Our target is a bacterial YlxP-like protein, and its sequence is: MILAQAIIHLELPEVHTLKGRRSVINSLKDRLKAFNISVLDISGSYAKEADIALAWLAHDARQSAQIRQSVERVLERHFGEYLWDLEFEEL

We start from this antibody Fv: VH: EVQLVQSGAEVKKPGASVKVSCKASGYTFTDRNMHWVRQAPGQGLEWIGYISPRAGRATYRRKFQGRVTMTADTSTSTVYMELSSLRSEDTAVYYCARISLLAIAFAYWGQGTLVTVSS VL: DVQVTQSPSSLSASVGDRVTITCRSSQSHQDEYGNDYLSWYLHKPGKAPQLLIYEASNRLSGVPDRFSGSGSGTDFTLTISSLQPEDFATYYCQQFGDGQYTFGQGTKVEIK

The two are predicted to dock like this:
Amino acid sequence: MILAQAIIHLELPEVHTLKGRRSVINSLKDRLKAFNISVLDISGSYAKEADIALAWLAHDARQSAQIRQSVERVLERHFGEYLWDLEFEEL
Amino acid sequence: EVQLVQSGAEVKKPGASVKVSCKASGYTFTDRNMHWVRQAPGQGLEWIGYISPRAGRATYRRKFQGRVTMTADTSTSTVYMELSSLRSEDTAVYYCARISLLAIAFAYWGQGTLVTVSS
Amino acid sequence: DVQVTQSPSSLSASVGDRVTITCRSSQSHQDEYGNDYLSWYLHKPGKAPQLLIYEASNRLSGVPDRFSGSGSGTDFTLTISSLQPEDFATYYCQQFGDGQYTFGQGTKVEIK
């Protein structure tokens, strides 16, 4: 059994308000719901940056890697207009 | 076990550059960002910035923009920090450090590299 | 830029004393759930810093119970309930927010 954690880092240069950032974050949360991932918005007060914490359980490392790849595909396909990055850790 | 092993001490003259390395082991190198923190003699800890080995992209504290460059070599699991136009106040111990994602805090540190800038 | 200020800059205390160190940030970086990404470190000469407390009040595994953290928003406290000889060190708070990591200037704890 694998417990995995990740943080998504987003830069949102064309976002000017916390409401606009929340809209982007809600879109991300909605697209991740299909993968049985816990999602927590840990962003601070600056509207042009977002930090999103993720956690999931997997039976093994292969399943965890498939879930991670799904997260990366979401970011590439639907958030490619933003500068994004991902940190990842298995426990 | 996560281990961060840094290059040895350096002595430099004002105006020169220094490049410090940090070799990571015990985790997948491209999964995690690597940070640099320094401490000048008699001073506190000072965060410099980080590099994402996955993206090849760095973020620097504003104070250091224009003088610092961070790079990563995925084939050797090594990050580098280069500081240019050195001044005497850049004399410090330089640490590479990695956060714990659970803590969002620096749980893993290299042993430190003393950089001395003197005439 | 965020400023993080510790108080006091130094103190002297005896073994067994209760020690309190404060950390004040010029800006809150609480998330929407009220979590503060504020951590505390112990730093001894010739050694790397050691993480003690994360998220304002959570003790890292293996850190003695005499260390506790508290506070929220812009004001935070590290308490050492009964100072031990090995607690002679410099202590730093550090705030994470908006992709930045900001250390306080440090508090040196000297044992009389």

Every structure and binding outcome here is a computed prediction, not a measurement. The prefixes H: and L: mark the antibody's heavy and light chains, each numbered sequentially, and unprefixed residues belong to the target.

The heavy chain sits along an acidic strand, where H:Arg32, H:Arg54 and H:Arg98 make salt bridges among Asp85, Glu87 and Glu89. H:Leu101 lies across that strand and the one carrying Ile7. The light chain covers Leu40, Ile42 and the loop around Ser45. We compare each candidate with the baseline, our best design so far.

## Candidate 1

Give the binder H:L101W + L:Y33F, and the predicted complex is far less stable. H:Leu101 nestles against Gln5 through Ile7 and Glu87 through Glu89, while L:Tyr33 rests on Leu40. The candidate has no reliable placement on the target. Tryptophan may be too bulky for the leucine's site, though we can't separate that from losing the tyrosine hydroxyl.

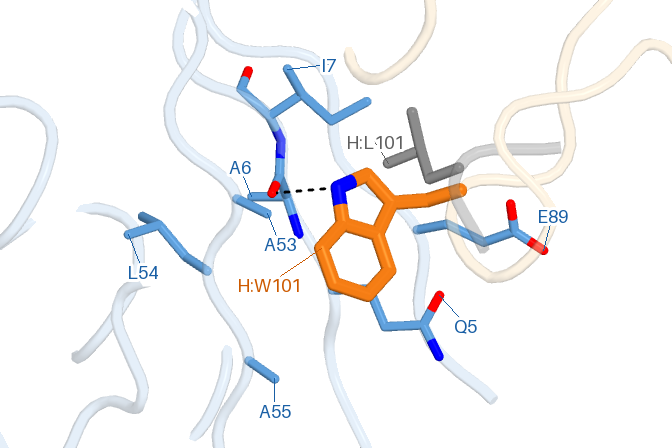
H:L101W, with the old side chain gray and the new one orange, among blue target residues including Gln5, Ile7 and Glu89. In every panel, a dashed line is a polar contact in that particular model; some don't hold up in repeat predictions, and the text doesn't count them.

## Candidate 2

Versus the baseline, L:Y33L + L:F96R is predicted to bind better. L:Leu33 keeps the packing against Leu40. Where L:Phe96 only grazes Asp51, the arginine forms a salt bridge with it and hydrogen-bonds to the Ile42 backbone. L:Glu32 also picks up contacts with Leu40 and Asp41, although L:Gly99 loses its bond to Glu49. Pairing with an acid plausibly helps, but the mutations arrive together, and we carry both forward.

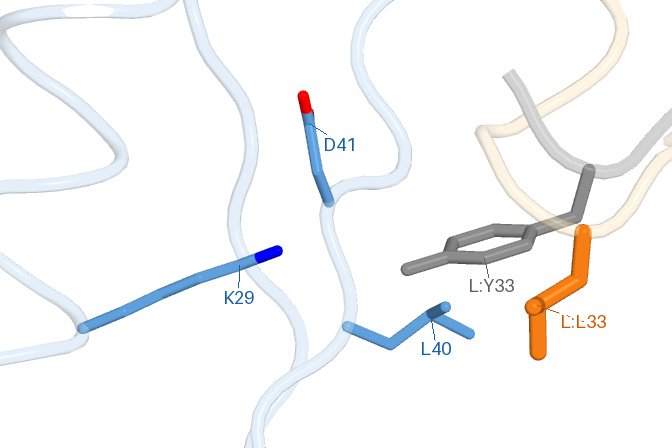
L:Y33L beside Lys29, Leu40 and Asp41.

## Candidate 3

Modelled binding with H:D31Q + L:E32I trails the baseline badly. H:Asp31 pairs with Arg68 and L:Glu32 with Lys29, both on target helices. Neither replacement is charged, so losing those salt bridges is a likely cause, although the new complex is too uncertain to inspect.

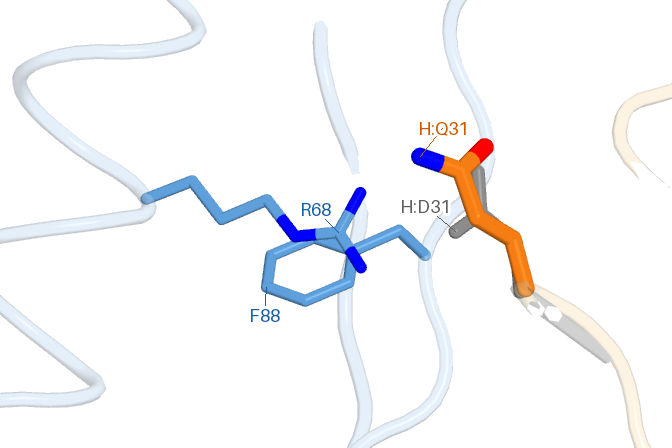
H:D31Q, laid onto the earlier design's pose, with Arg68 and Phe88.

## Candidate 4

H:L101V + H:I104Y produces much looser predicted binding. In the baseline, H:Leu101 and H:Ile104 both lean on Ile7, and the candidate gives us no trustworthy arrangement to compare. Valine may be too short to span the strands, tyrosine may crowd the patch, or both.

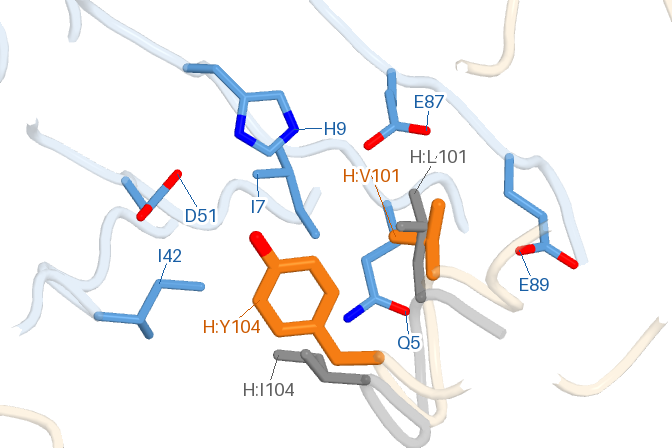
H:L101V + H:I104Y, with target residues including Gln5, Ile7 and His9.

## Candidate 5

The binder with H:N33Q + H:L101H is a far weaker predicted hit. H:Asn33 hydrogen-bonds to Glu87, which H:Leu101 also contacts. We can't say where the replacements settle, but the longer glutamine could upset that bonding, and histidine is a polar substitute for leucine.

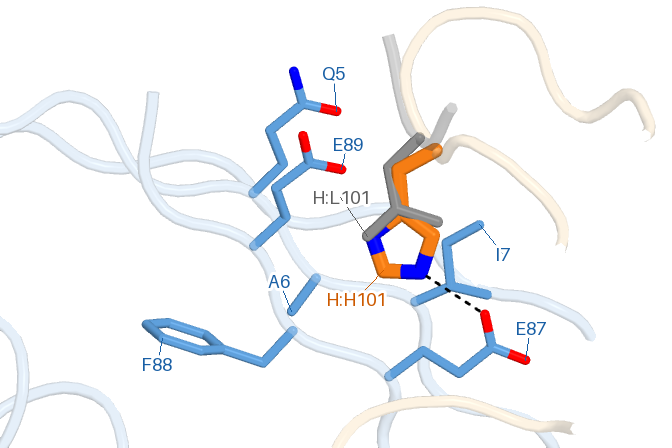
H:L101H, with Gln5 through Ile7 and Glu87 through Glu89.

## Candidate 6

A quick look at H:S100N + H:L101R: it seems to hurt computed binding severely. H:Ser100 only brushes Glu89, while H:Leu101 packs broadly. You might expect arginine to suit the nearby glutamates, yet no dependable binding mode emerges. Perhaps charge can't make up for the leucine's fit.

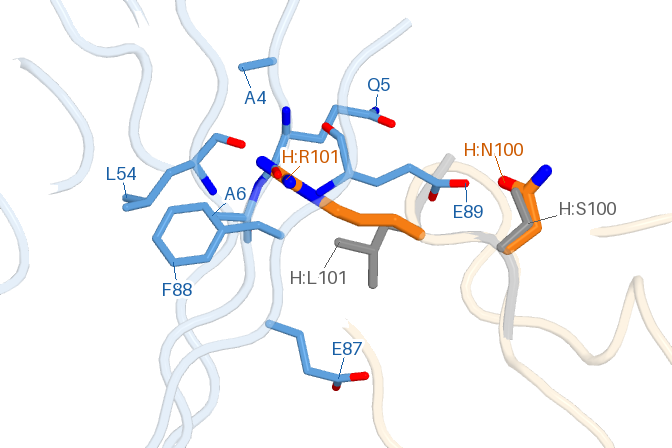
H:S100N + H:L101R, laid onto the earlier design's pose, near Gln5, Glu87 and Glu89.

## Candidate 7

If the binder acquires H:S52Y + L:D98L, we expect a less stable complex. H:Tyr52 trades the serine's hydrogen bond to Asp85 for packing there and a bond to the Leu86 backbone. L:Leu98 still touches Tyr46 but gives up the aspartate's hydrogen bonds along Gly44, Ser45 and Tyr46. That loss may outweigh the new bonds other heavy-chain residues make to Asp85.

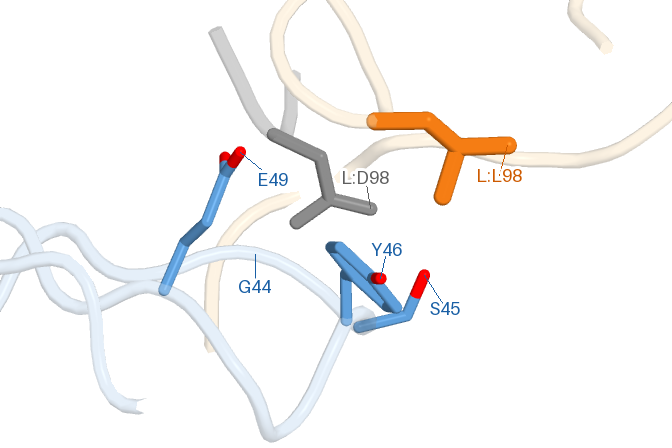
L:D98L beside Gly44, Ser45, Tyr46 and Glu49.

## Candidate 8

Against the baseline, L:L33N + L:R96Y is predicted to bind about equally well. L:Asn33 largely lets go of Leu40. L:Tyr96 replaces the Asp51 salt bridge with a hydrogen bond and drops the bond to Ile42, while L:Glu32 switches from Lys29 to Arg22. A neutral donor may therefore serve Asp51 adequately in this setting. Our baseline stays.

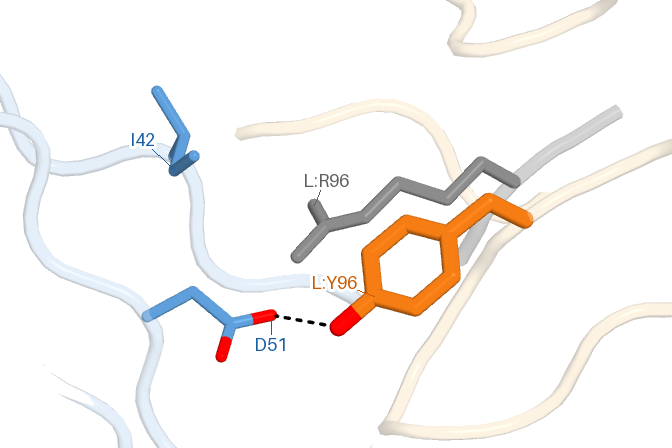
L:R96Y with Ile42 and Asp51.

## Candidate 9

Predicted binding with L:G99R surpasses the baseline. Glycine, having no side chain, hardly reaches Glu49 and Asp51. Arginine packs against both, forms salt bridges with Glu11 and Asp51, and hydrogen-bonds to the backbones of Leu10 and Ala50. Its reach and charge apparently suit this acidic patch, despite some contacts lost elsewhere. This single mutation earns the credit, and we keep it.

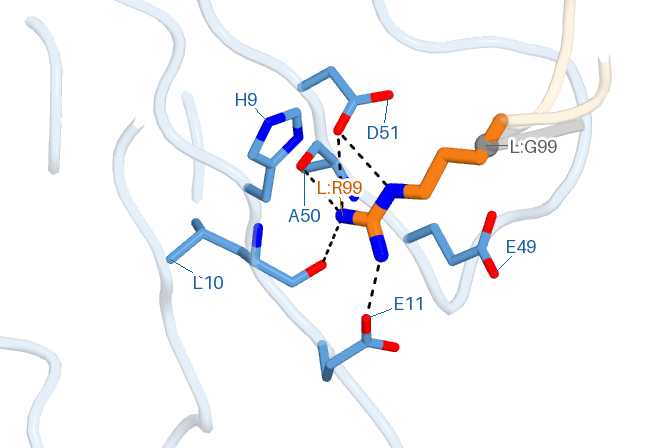
L:G99R, with target residues including Glu11, Glu49 and Asp51.

## Candidate 10

L:D98L on its own produces looser modelled binding. The aspartate hydrogen-bonds to Ser45 and the Tyr46 backbone, whereas leucine lies against Ser43 and Glu49 through Asp51. So this loop seems to value a hydrogen-bond acceptor above added packing.

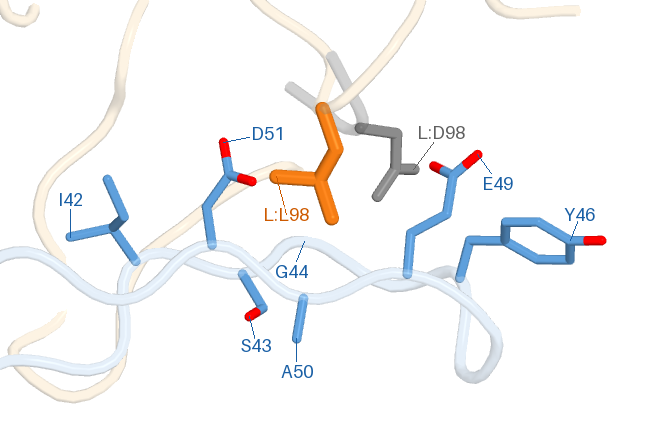
L:D98L, with target residues including Ser43, Tyr46, Glu49 and Asp51.

## Candidate 11

With H:S52I + L:Y37F, the binder is a comparable predicted hit. L:Phe37 rests on Ile42 just as tyrosine does, suggesting the hydroxyl is dispensable. H:Ile52 loses the hydrogen bond to Asp85, while H:Arg54 finds the Leu86 backbone, perhaps compensating. We keep neither mutation.

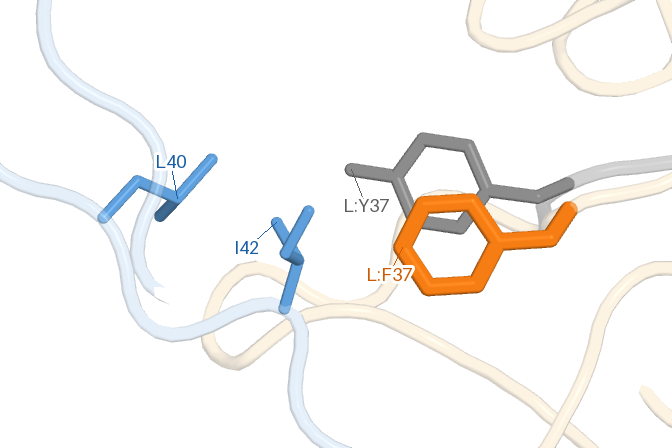
L:Y37F with Leu40 and Ile42.

## Candidate 12

Now L:L33D + L:L38I: this seems to help computed binding. L:Asp33 sits against Leu40 as the leucine does, and neither L:Leu38 nor L:Ile38 steadily touches the target. A close approach between the like charges of L:Glu32 and Asp41 disappears, which might contribute, but the mutated residues' own contacts don't explain the gain. Both mutations join the baseline.

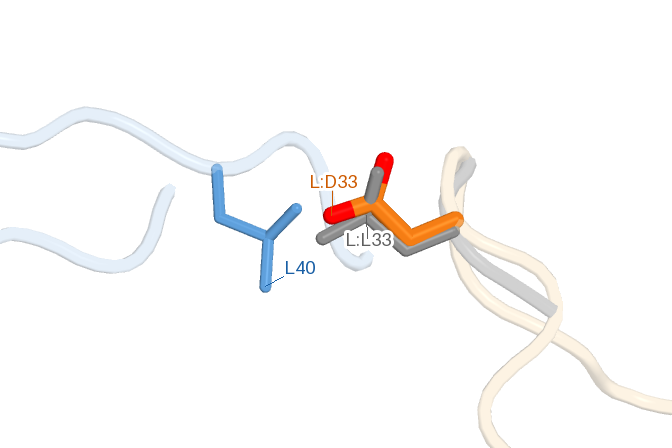
L:L33D beside Leu40.

## Candidate 13

Assuming the binder takes on L:R96Y + L:R99G, the predicted complex is less stable. Tyrosine offers Asp51 a hydrogen bond, and glycine merely skims Glu49. The arginines' salt bridges and bonds to the target backbone are gone. Given candidates 8 and 9, losing L:Arg99 probably matters more.

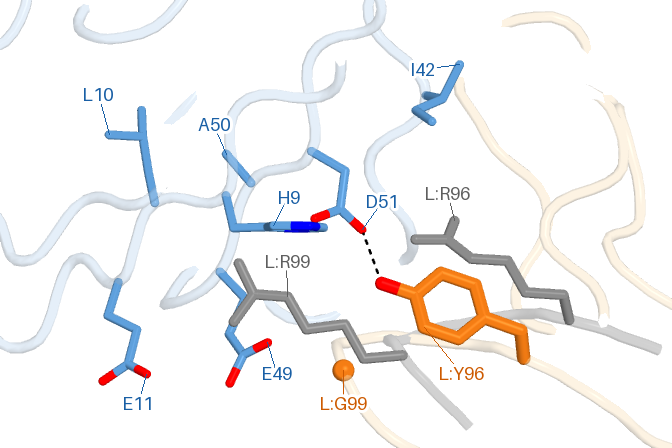
L:R96Y + L:R99G, with target residues including Glu11, Ile42 and Asp51.

## Candidate 14

Compared with the baseline, L:R96K + L:R99Q is expected to bind worse. Lysine preserves a salt bridge to Asp51 but not the bond to Ile42. Glutamine retains only the packing on Glu49. Neither appears to match arginine's combination of charge and branching hydrogen bonds here.

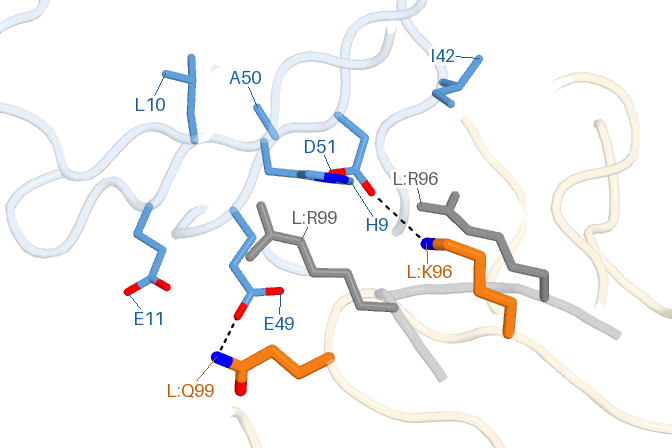
L:R96K + L:R99Q, with target residues including Glu11, Glu49 and Asp51.

## Candidate 15

Modelled binding with H:R32Y + L:R96N falls behind the baseline. H:Arg32 pairs with both Glu87 and Glu89, whereas tyrosine bonds and packs with Glu89 alone. L:Asn96 loses hold of Asp51 and Ile42. Each mutation removes a positive charge facing an acid, so either could be responsible.

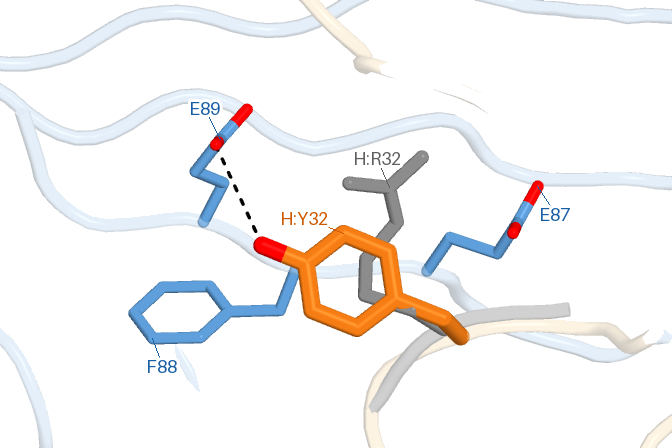
H:R32Y with Glu87, Phe88 and Glu89.

## What the target wants

Our best design is candidate 12, which carries L:Y33D + L:L38I + L:F96R + L:G99R relative to the start. It is predicted to bind far better than the starting design, with a confidently modelled interface.

Here is its sequence: VH: EVQLVQSGAEVKKPGASVKVSCKASGYTFTDRNMHWVRQAPGQGLEWIGYISPRAGRATYRRKFQGRVTMTADTSTSTVYMELSSLRSEDTAVYYCARISLLAIAFAYWGQGTLVTVSS VL: DVQVTQSPSSLSASVGDRVTITCRSSQSHQDEDGNDYISWYLHKPGKAPQLLIYEASNRLSGVPDRFSGSGSGTDFTLTISSLQPEDFATYYCQQRGDRQYTFGQGTKVEIK

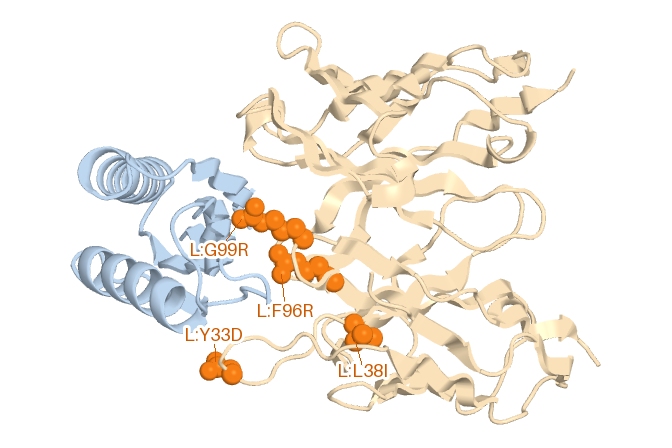
The whole final complex, with the target pale blue, the binder pale orange and the side chains that differ from the start as orange spheres.

So what do the predictions favor? First, they favor long, positive side chains facing the acidic strands. L:Arg99, reaching Glu11 and Asp51, is our clearest case. L:Arg96 and H:Arg32 fit the same pattern, although L:Tyr96 is tolerated in one setting.

Second, they favor acids in particular places: L:Asp98 to accept hydrogen bonds from the Ser45 loop, and probably H:Asp31 and L:Glu32 to meet Arg68 and Lys29.

Third, they favor keeping H:Leu101 as a medium-sized hydrophobic contact across the strands. Every candidate replacing it fares far worse, though always alongside a second mutation. There seems to be more freedom at H:Ser52, L:Asp33 and the hydroxyl of L:Tyr37.

On these predictions, you should avoid resizing that central leucine or making it polar, trading the loop's hydrogen bonds for hydrophobic packing, and stripping the acidic patches of their positive partners.